# Designing a minibinder against a nucleotidyltransferase domain-containing protein

The target was a nucleotidyltransferase domain-containing protein from a Planctomycetota bacterium.

Target sequence: MKTRNANLSSRTPDSCVVELREMLQEVLGDDFVRLYHYGSRVEGGADPESDYDVLCVTRRPLSRRQKDEIMDRRMDIELSHAVLFDLHFRHGGQTNSASLLYSPFMDHVISEGIVV

Starting binder sequence: MLIAAMIVEYEDGVLKIYFKTAEEPKRSGYILADEDGRVVPDPDFPEDLKEAAREIARDIRRAVFRGRRPLRRALFRVDGENPRVLYVRDRPDV

Structure prediction before any mutation:
């Protein structure tokens, strides 16, 4: 028996990134597509001060209000856990090719990261 | 107490830096810093944090305007008037 989190048992996301995903889902609503966690904390080589590298895929570009709210609320999570996020956004919209367009960076995140 | 800082605007040689604290009720404020070394908190900036935040803003300003790798985000611990840096983060430009 497995839950959504248990399907990636060797890669269960840290609680801080789960809280980040939940906040992003709340702020973005239907525009939220997916949150990836990648970088040294997933791939190995992290030290205790390493950032949490995260990329949020959205359907549309963020509005000014969404950017401000996310900035404010991600800082609450950072303060609560004493961590820093390196948070990036990509929007894919209606075309899957836009979110999966050829991009060495995006290819890396998909191949080396985990879905939160 | 922890303070988070983030550069939210950089325009015409002026940085706008947003600060937020961990303690409840959460407090926040902006500081402007420029190339000439001026560091100006908003009038509403929390008074007890003002001097610690000025020091942090001076460090951020120096990093940005003197060609060091910029410090875009940071967490600081403040005990009274003297900040202590717990985490200093920026992604390298590569």
């Amino acid at each position: 028996m497995k839950t959504r989190n248990a399907n990636l048992s060797s890669r269960t996301p840290d609680s801080c990134v789960v809280e980040l995903r939940e906040m992003l889902q709340e702020v973005l609503g239907d525009d939220f597509v997916r949150l990836y966690h990648y970088g040294s904390r997933v791939e190995g080589g992290a030290d205790p001060e390493s950032d949490y590298d995260v990329l949020c895929v959205t359907r549309r570009p963020l509005s000014r209000r969404q950017k401000d709210e996310i900035m404010d609320r991600r800082m609450d999570i950072e303060l609560s856990h004493a961590v820093l996020f390196d948070l990036h956004f990509r929007h894919g919209g209606q075309t899957n090719s836009a979110s999966l367009l050829y991009s060495p960076f995006m290819d890396h995140v998909i191949s080396e990261g985990i879905v939160v | 107490m922890l303070i988070a800082a983030m550069i939210v605007e950089y325009e015409d040689g002026v940085l706008k830096i947003y600060f937020k604290t961990a303690e409840e009720p959460k407090r926040s404020g902006y500081i402007l810093a420029d190339e000439d070394g001026r560091v100006v908190p908003d009038p509403d900036f929390p008074e007890d944090l003002k001097e610690a935040a000025r020091e942090i803003a001076r460090d951020i300003r120096r990093a940005v305007f003197r060609g060091r790798r910029p410090l875009r985000r940071a967490l600081f611990r403040v005990d009274g008037e003297n900040p202590r840096v717990l985490y200093v983060r920026d992604r390298p430009d590569v």

Every structure and binding effect described here was computed, and none was measured.

## The strands and the target's helical face

We began with three binder edits: Tyr18 to Phe, Ala74 to Phe and Arg89 to Ser. Our model suggested that together they hindered recognition of the target. Tyr18, on the second strand, had rested against the target's Met71 and Met75 and hydrogen-bonded to its Asp72, a bond that Phe's side chain cannot make. Ala74 had only grazed target Leu84, while Arg89 had paired with target Asp51. No reliable complex emerged, so we could not single out a cause, and the starting design remained our reference.

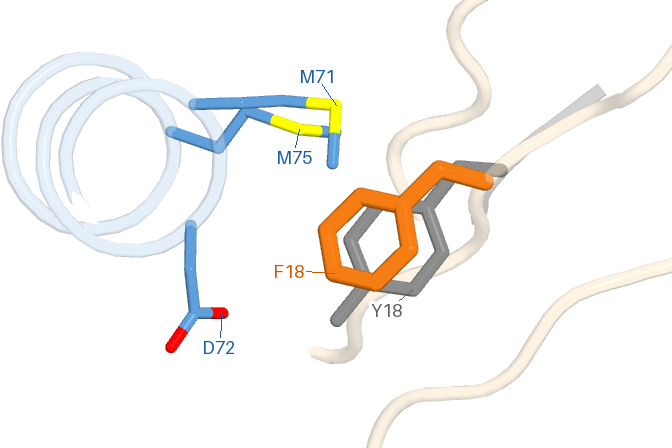
Tyr18 to Phe near target Met71, Asp72 and Met75, with the old side chain gray, the new one orange and target residues blue. Throughout, dashed lines are the polar contacts of just the one model drawn; the text follows the consensus of the predictions, so the two can differ.

On the binder's first strand, the Met6 to Tyr change did not appreciably alter predicted affinity. Met6 had leaned on target Arg74. The ring kept that contact, reached Met71 and Met75, and hydrogen-bonded to Glu78, but the binder's Tyr18 lost touch with Met71. Perhaps one tyrosine gained at the other's expense. The reference stayed.

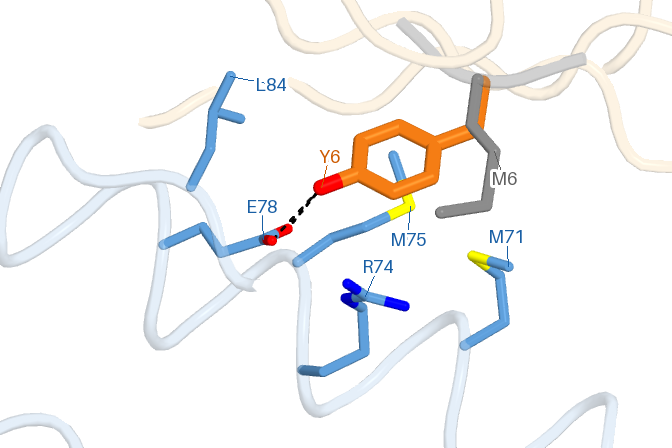
Met6 to Tyr among target Met71, Arg74, Met75 and Glu78.

With Lys26 to Arg and Arg91 to Lys, both in loops, predicted binding held. Lys26 had simply touched target Asp76, whereas Arg26 formed a salt bridge with it and reached Leu79 and Ser80. Lys91 paired with target Asp53, replacing only faint contacts. However, the binder's Arg73 gave up its salt bridges to Asp51 and Asp86, so gains and losses may have cancelled. Neither edit was kept.

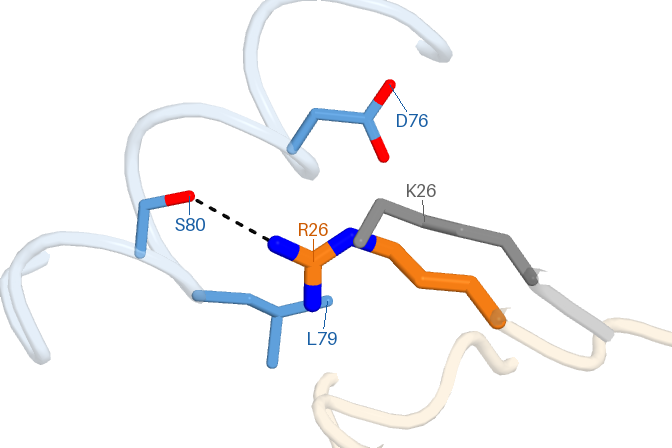
Lys26 to Arg beside target Asp76, Leu79 and Ser80.

## The sixth strand and the loop around target Glu49

Next came Tyr87 to Arg, and engagement with the target was predicted to intensify. The tyrosine had lain against target Glu49. The arginine hardly reached it, and binder Arg73 stopped packing against target Asp86, so the contacts did not explain the gain. One possibility was that a positive charge suited this acidic neighborhood. This design became the reference.

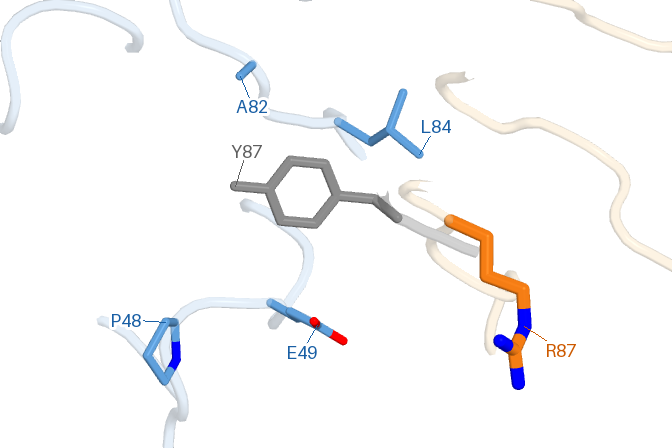
Tyr87 to Arg near target Pro48, Glu49, Ala82 and Leu84.

One position along, the Val88 to Phe variant showed essentially unchanged binding in the model. Valine had just brushed target Leu84, and the larger ring found no lasting partner. Neighboring side chains on a strand point in opposite directions, so this one may have faced away. We kept Val88.

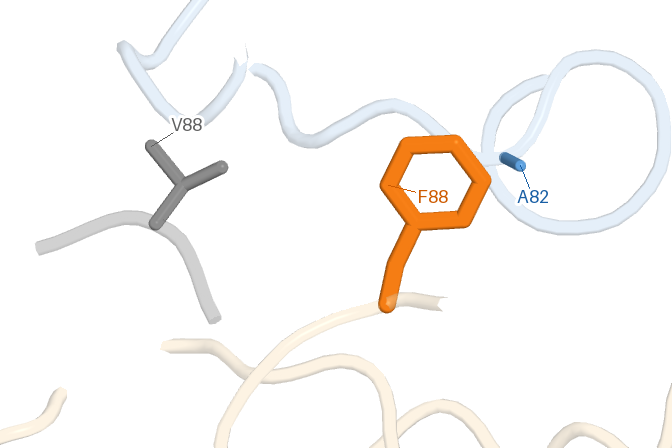
Val88 to Phe near target Ala82, with the old binder superimposed on the new pose.

## The second and fifth strands

We then combined Tyr18 to Leu, Ala22 to Pro and Leu75 to Val, which our model suggested hindered recognition. All three sites had carried contacts: Tyr18 with the target's methionines and Asp72, Ala22 with its Leu79, and Leu75 with its Ala82, Val83 and Leu84. Leucine lacks tyrosine's hydroxyl, proline constrains a loop, and valine has a shorter reach than leucine. Any of these could have mattered, but the model could not place the binder with certainty. The reference stood.

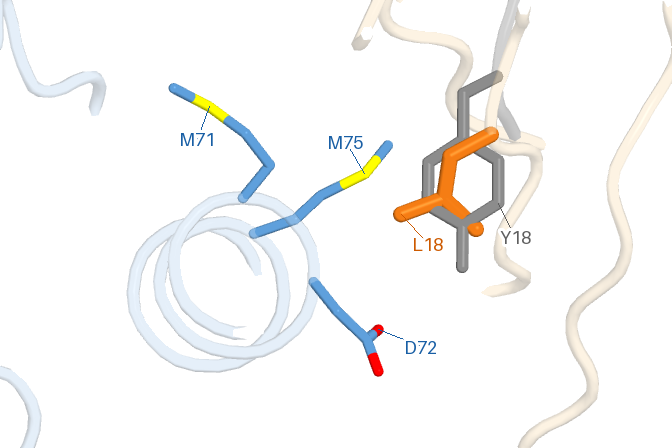
Tyr18 to Leu beside target Met71, Asp72 and Met75.

Within the binder, Tyr18 to Phe, Leu75 to Arg and Asp90 to Val together decreased predicted affinity. Asp90 had had no regular partner, but the other edits removed the hydroxyl that bonded to target Asp72 and put a charge where leucine had met a nonpolar patch. Without a dependable complex, both were only suspects. We discarded the set.

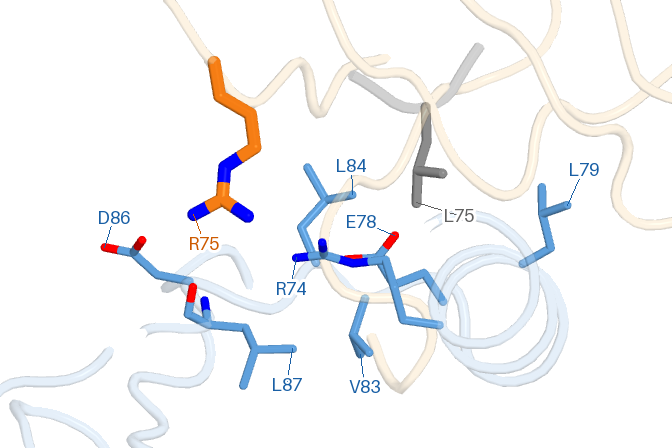
Leu75 to Arg near target Glu78, Leu79, Val83 and Leu84, with the variant superimposed on the earlier design's pose.

With Arg73 to Tyr and Asp90 to Tyr, predicted binding worsened. Despite sitting near the target's positive Arg74, binder Arg73 had made salt bridges to Asp51 and Glu78 and a hydrogen bond to the Phe85 backbone. Tyr73 lay against target Arg74, Glu78 and Leu84 and hydrogen-bonded to Glu78, while position 90 stayed out of contact. Losing the charge pairs seemed the likeliest cost, although the edits were not separated. Neither was kept.

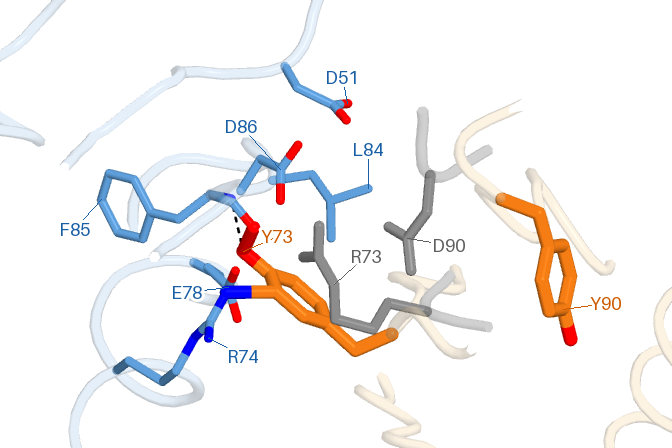
Arg73 to Tyr and Asp90 to Tyr, with target Asp51, Arg74, Glu78, Leu84, Phe85 and Asp86.

For the design carrying Ile3 to Phe, Tyr18 to Trp and Ala74 to Pro, predicted engagement faded sharply. Ile3 and Ala74 had offered the target little, and no credible complex showed what their replacements did. Tryptophan may have been too bulky for the site by target Met71 and Met75, and proline may have disrupted the fifth strand, since it lacks a backbone NH. The reference was unchanged.

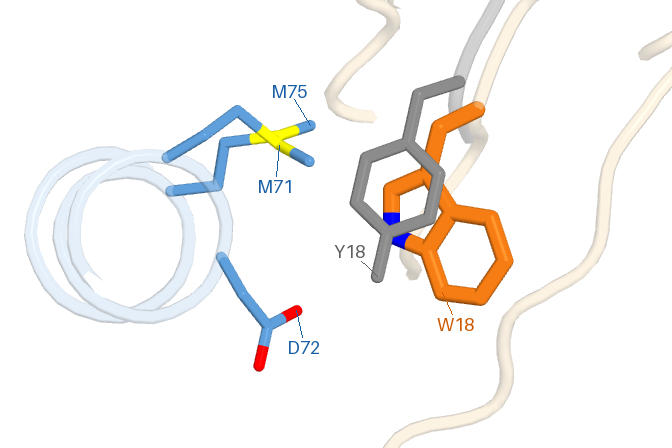
Tyr18 to Trp beside target Met71, Asp72 and Met75.

## The sheet, from the first strand to the sixth

The variant with Met6 to Gln and Leu32 to Thr showed improved binding in the model. In the reference, Met6 had touched target Met71 and Arg74. Glutamine lay against Met71 and Met75 and hydrogen-bonded to Arg74, so its slim stem and polar tip plausibly suited this mixed surface. Position 32 had no persistent contact either way, but we could not exclude an indirect effect. Although binder Lys20 and Lys26 lost some packing, this became the reference.

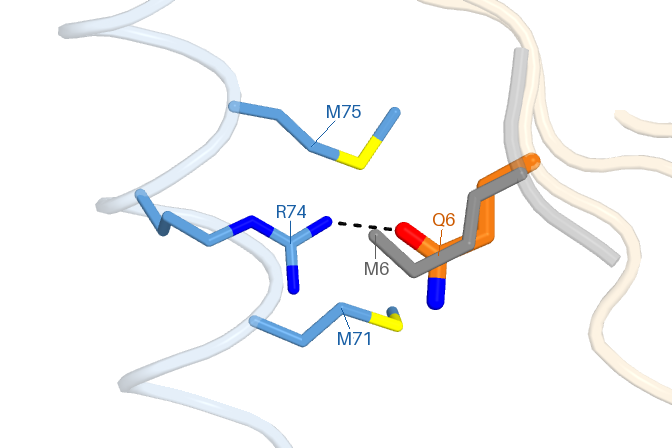
Met6 to Gln among target Met71, Arg74 and Met75.

Then came Ile3 to Val, Arg87 to Lys and Pro92 to Ser, which our model suggested enhanced recognition. In the current reference, Arg87 had reached the backbone of target Pro48 and Glu49 but also sat near the target's positive Arg41. Lysine avoided that clash of charges, formed a salt bridge with Glu49, and still touched Leu84. Val3, like Ile3, only skimmed target Leu79, and Ser92 came lightly against the target where proline had not. Lys87 offered the clearest explanation, though it was not tested alone. All three edits went forward.

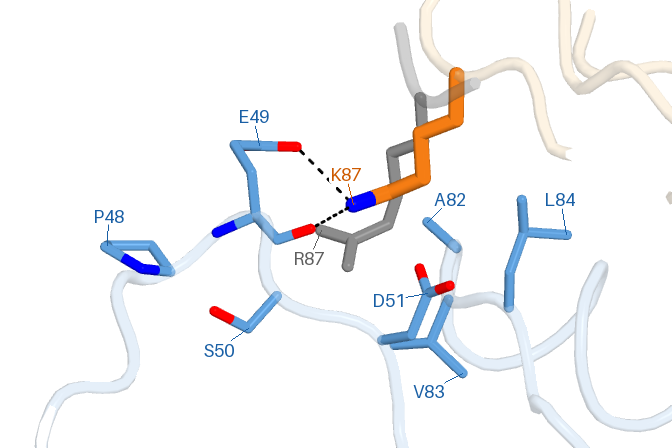
Arg87 to Lys near target Pro48, Glu49, Asp51 and Leu84.

Within the binder, Leu2 to Gly, Ala4 to Phe and Leu75 to Lys greatly decreased predicted affinity. All three sat around target Leu79: Leu2 and Ala4 had pressed against it, and Leu75 had lightly touched it. The edits removed a side chain, added bulk at a close contact and brought charge to a nonpolar patch. No trustworthy complex was obtained to tell these effects apart, and the reference stayed.

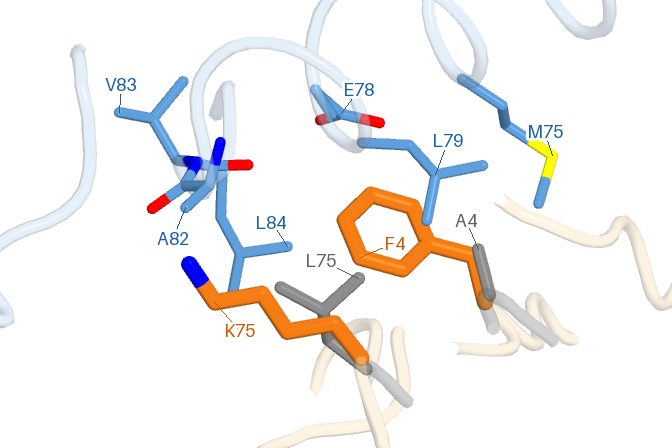
Ala4 to Phe and Leu75 to Lys near target Met75, Leu79, Ala82 and Leu84.

With Ser28 to Lys, on the third strand, predicted binding held. Neither residue made a lasting contact, so the added charge apparently had nothing to pair with. We kept the serine.

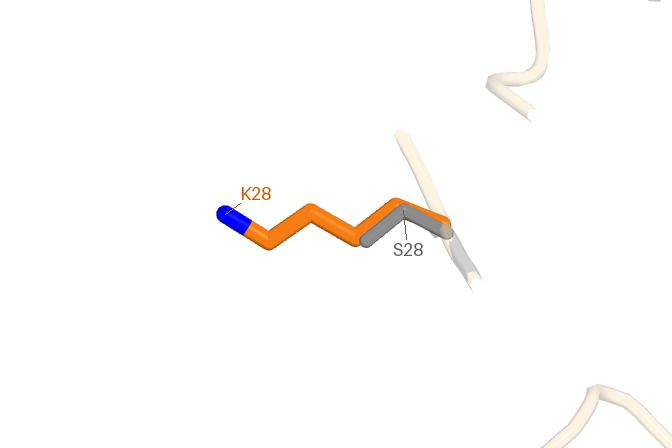
Ser28 to Lys, with no target residue close enough to draw.

## The binder's two ends

In the tail, we changed Asp93 to Asn, and predicted engagement remained steady. Aspartate had rested on target His88 and hydrogen-bonded to the backbones of Leu87 and Phe89. Asparagine instead bonded to target Asp86 and the Leu87 backbone. One set of polar contacts seemed about as good as the other, and Asp93 stayed.

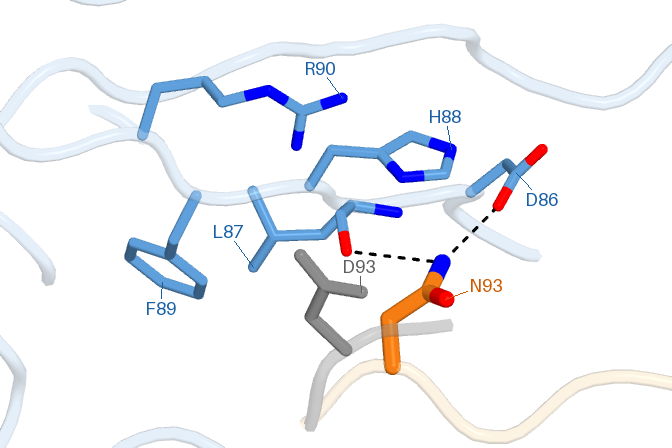
Asp93 to Asn along target Asp86, Leu87, His88 and Phe89.

The Val94 to Ala variant showed about the same binding in the model. Valine had nestled against target Lys67, Ile70 and Phe89, with a backbone hydrogen bond to Arg74. Alanine held none of these, and binder Asp93 also let go of the target. The contacts did not account for so little change, unless the tail contributed little. We retained Val94.

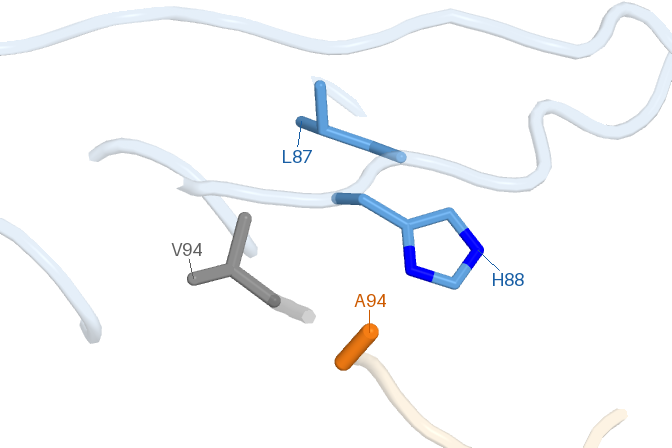
Val94 to Ala near target Leu87 and His88, with the old binder superimposed on the new pose.

We also combined Leu2 to Arg, Lys26 to Pro and Arg89 to Ser, which our model suggested enhanced recognition. Leu2 had lain against target Leu79 and Ala82. Arginine kept the Ala82 contact and hydrogen-bonded to the backbones of Leu79 and Ser80, where a positive group could suit the carbonyls at a helix end. Pro26 gave up the contact with target Asp76, and Ser89 the salt bridge to Asp51. Meanwhile, binder Lys20 gained contacts with Asp72, and binder Leu75 settled onto Leu79. Arg2 was a plausible contributor, but the credit belonged to the set, which we kept.

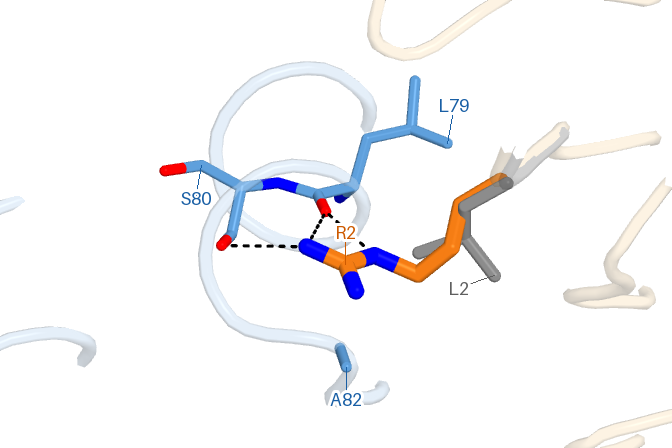
Leu2 to Arg beside target Leu79, Ser80 and Ala82.

## The interface as a whole

That design was the best overall, predicted to bind far better than the start, with a confidently modelled interface. It carried Arg2, Val3, Gln6, Pro26, Thr32, Lys87, Ser89 and Ser92.

Final binder sequence: MRVAAQIVEYEDGVLKIYFKTAEEPPRSGYITADEDGRVVPDPDFPEDLKEAAREIARDIRRAVFRGRRPLRRALFRVDGENPRVLKVSDRSDV

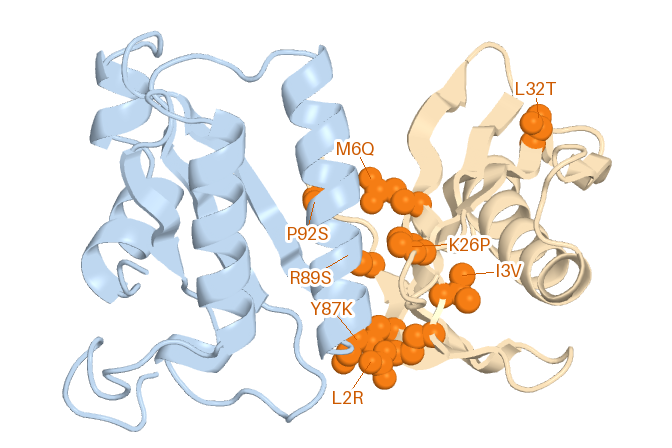
The final complex, with the target pale blue, the binder pale orange and the side chains that differ from the start as orange spheres.

So what did this target want? The predictions favored nonpolar cover for its helix: binder Val8 and Tyr18 on Met71, Tyr18 also on Met75, and small Ala4 and Ala22 with Leu75 around Leu79. Around that core, they favored polar groups with a definite partner. Binder Gln6 met target Arg74, Tyr18 met Asp72, and Arg2 met the backbone at the helix end. Positive side chains matched the target's acids, with Lys20 at Asp72 and Asp76, Arg73 at Glu78, and Lys87 at Glu49.

The predictions argued against replacing binder Tyr18, Arg73 or Leu75, adding bulk at position 4, or putting proline in a strand, although each warning came from combined edits. Extra contacts alone did not ensure a predicted gain, and the substitutions tried at binder positions 28, 88, 93 and 94 made little difference.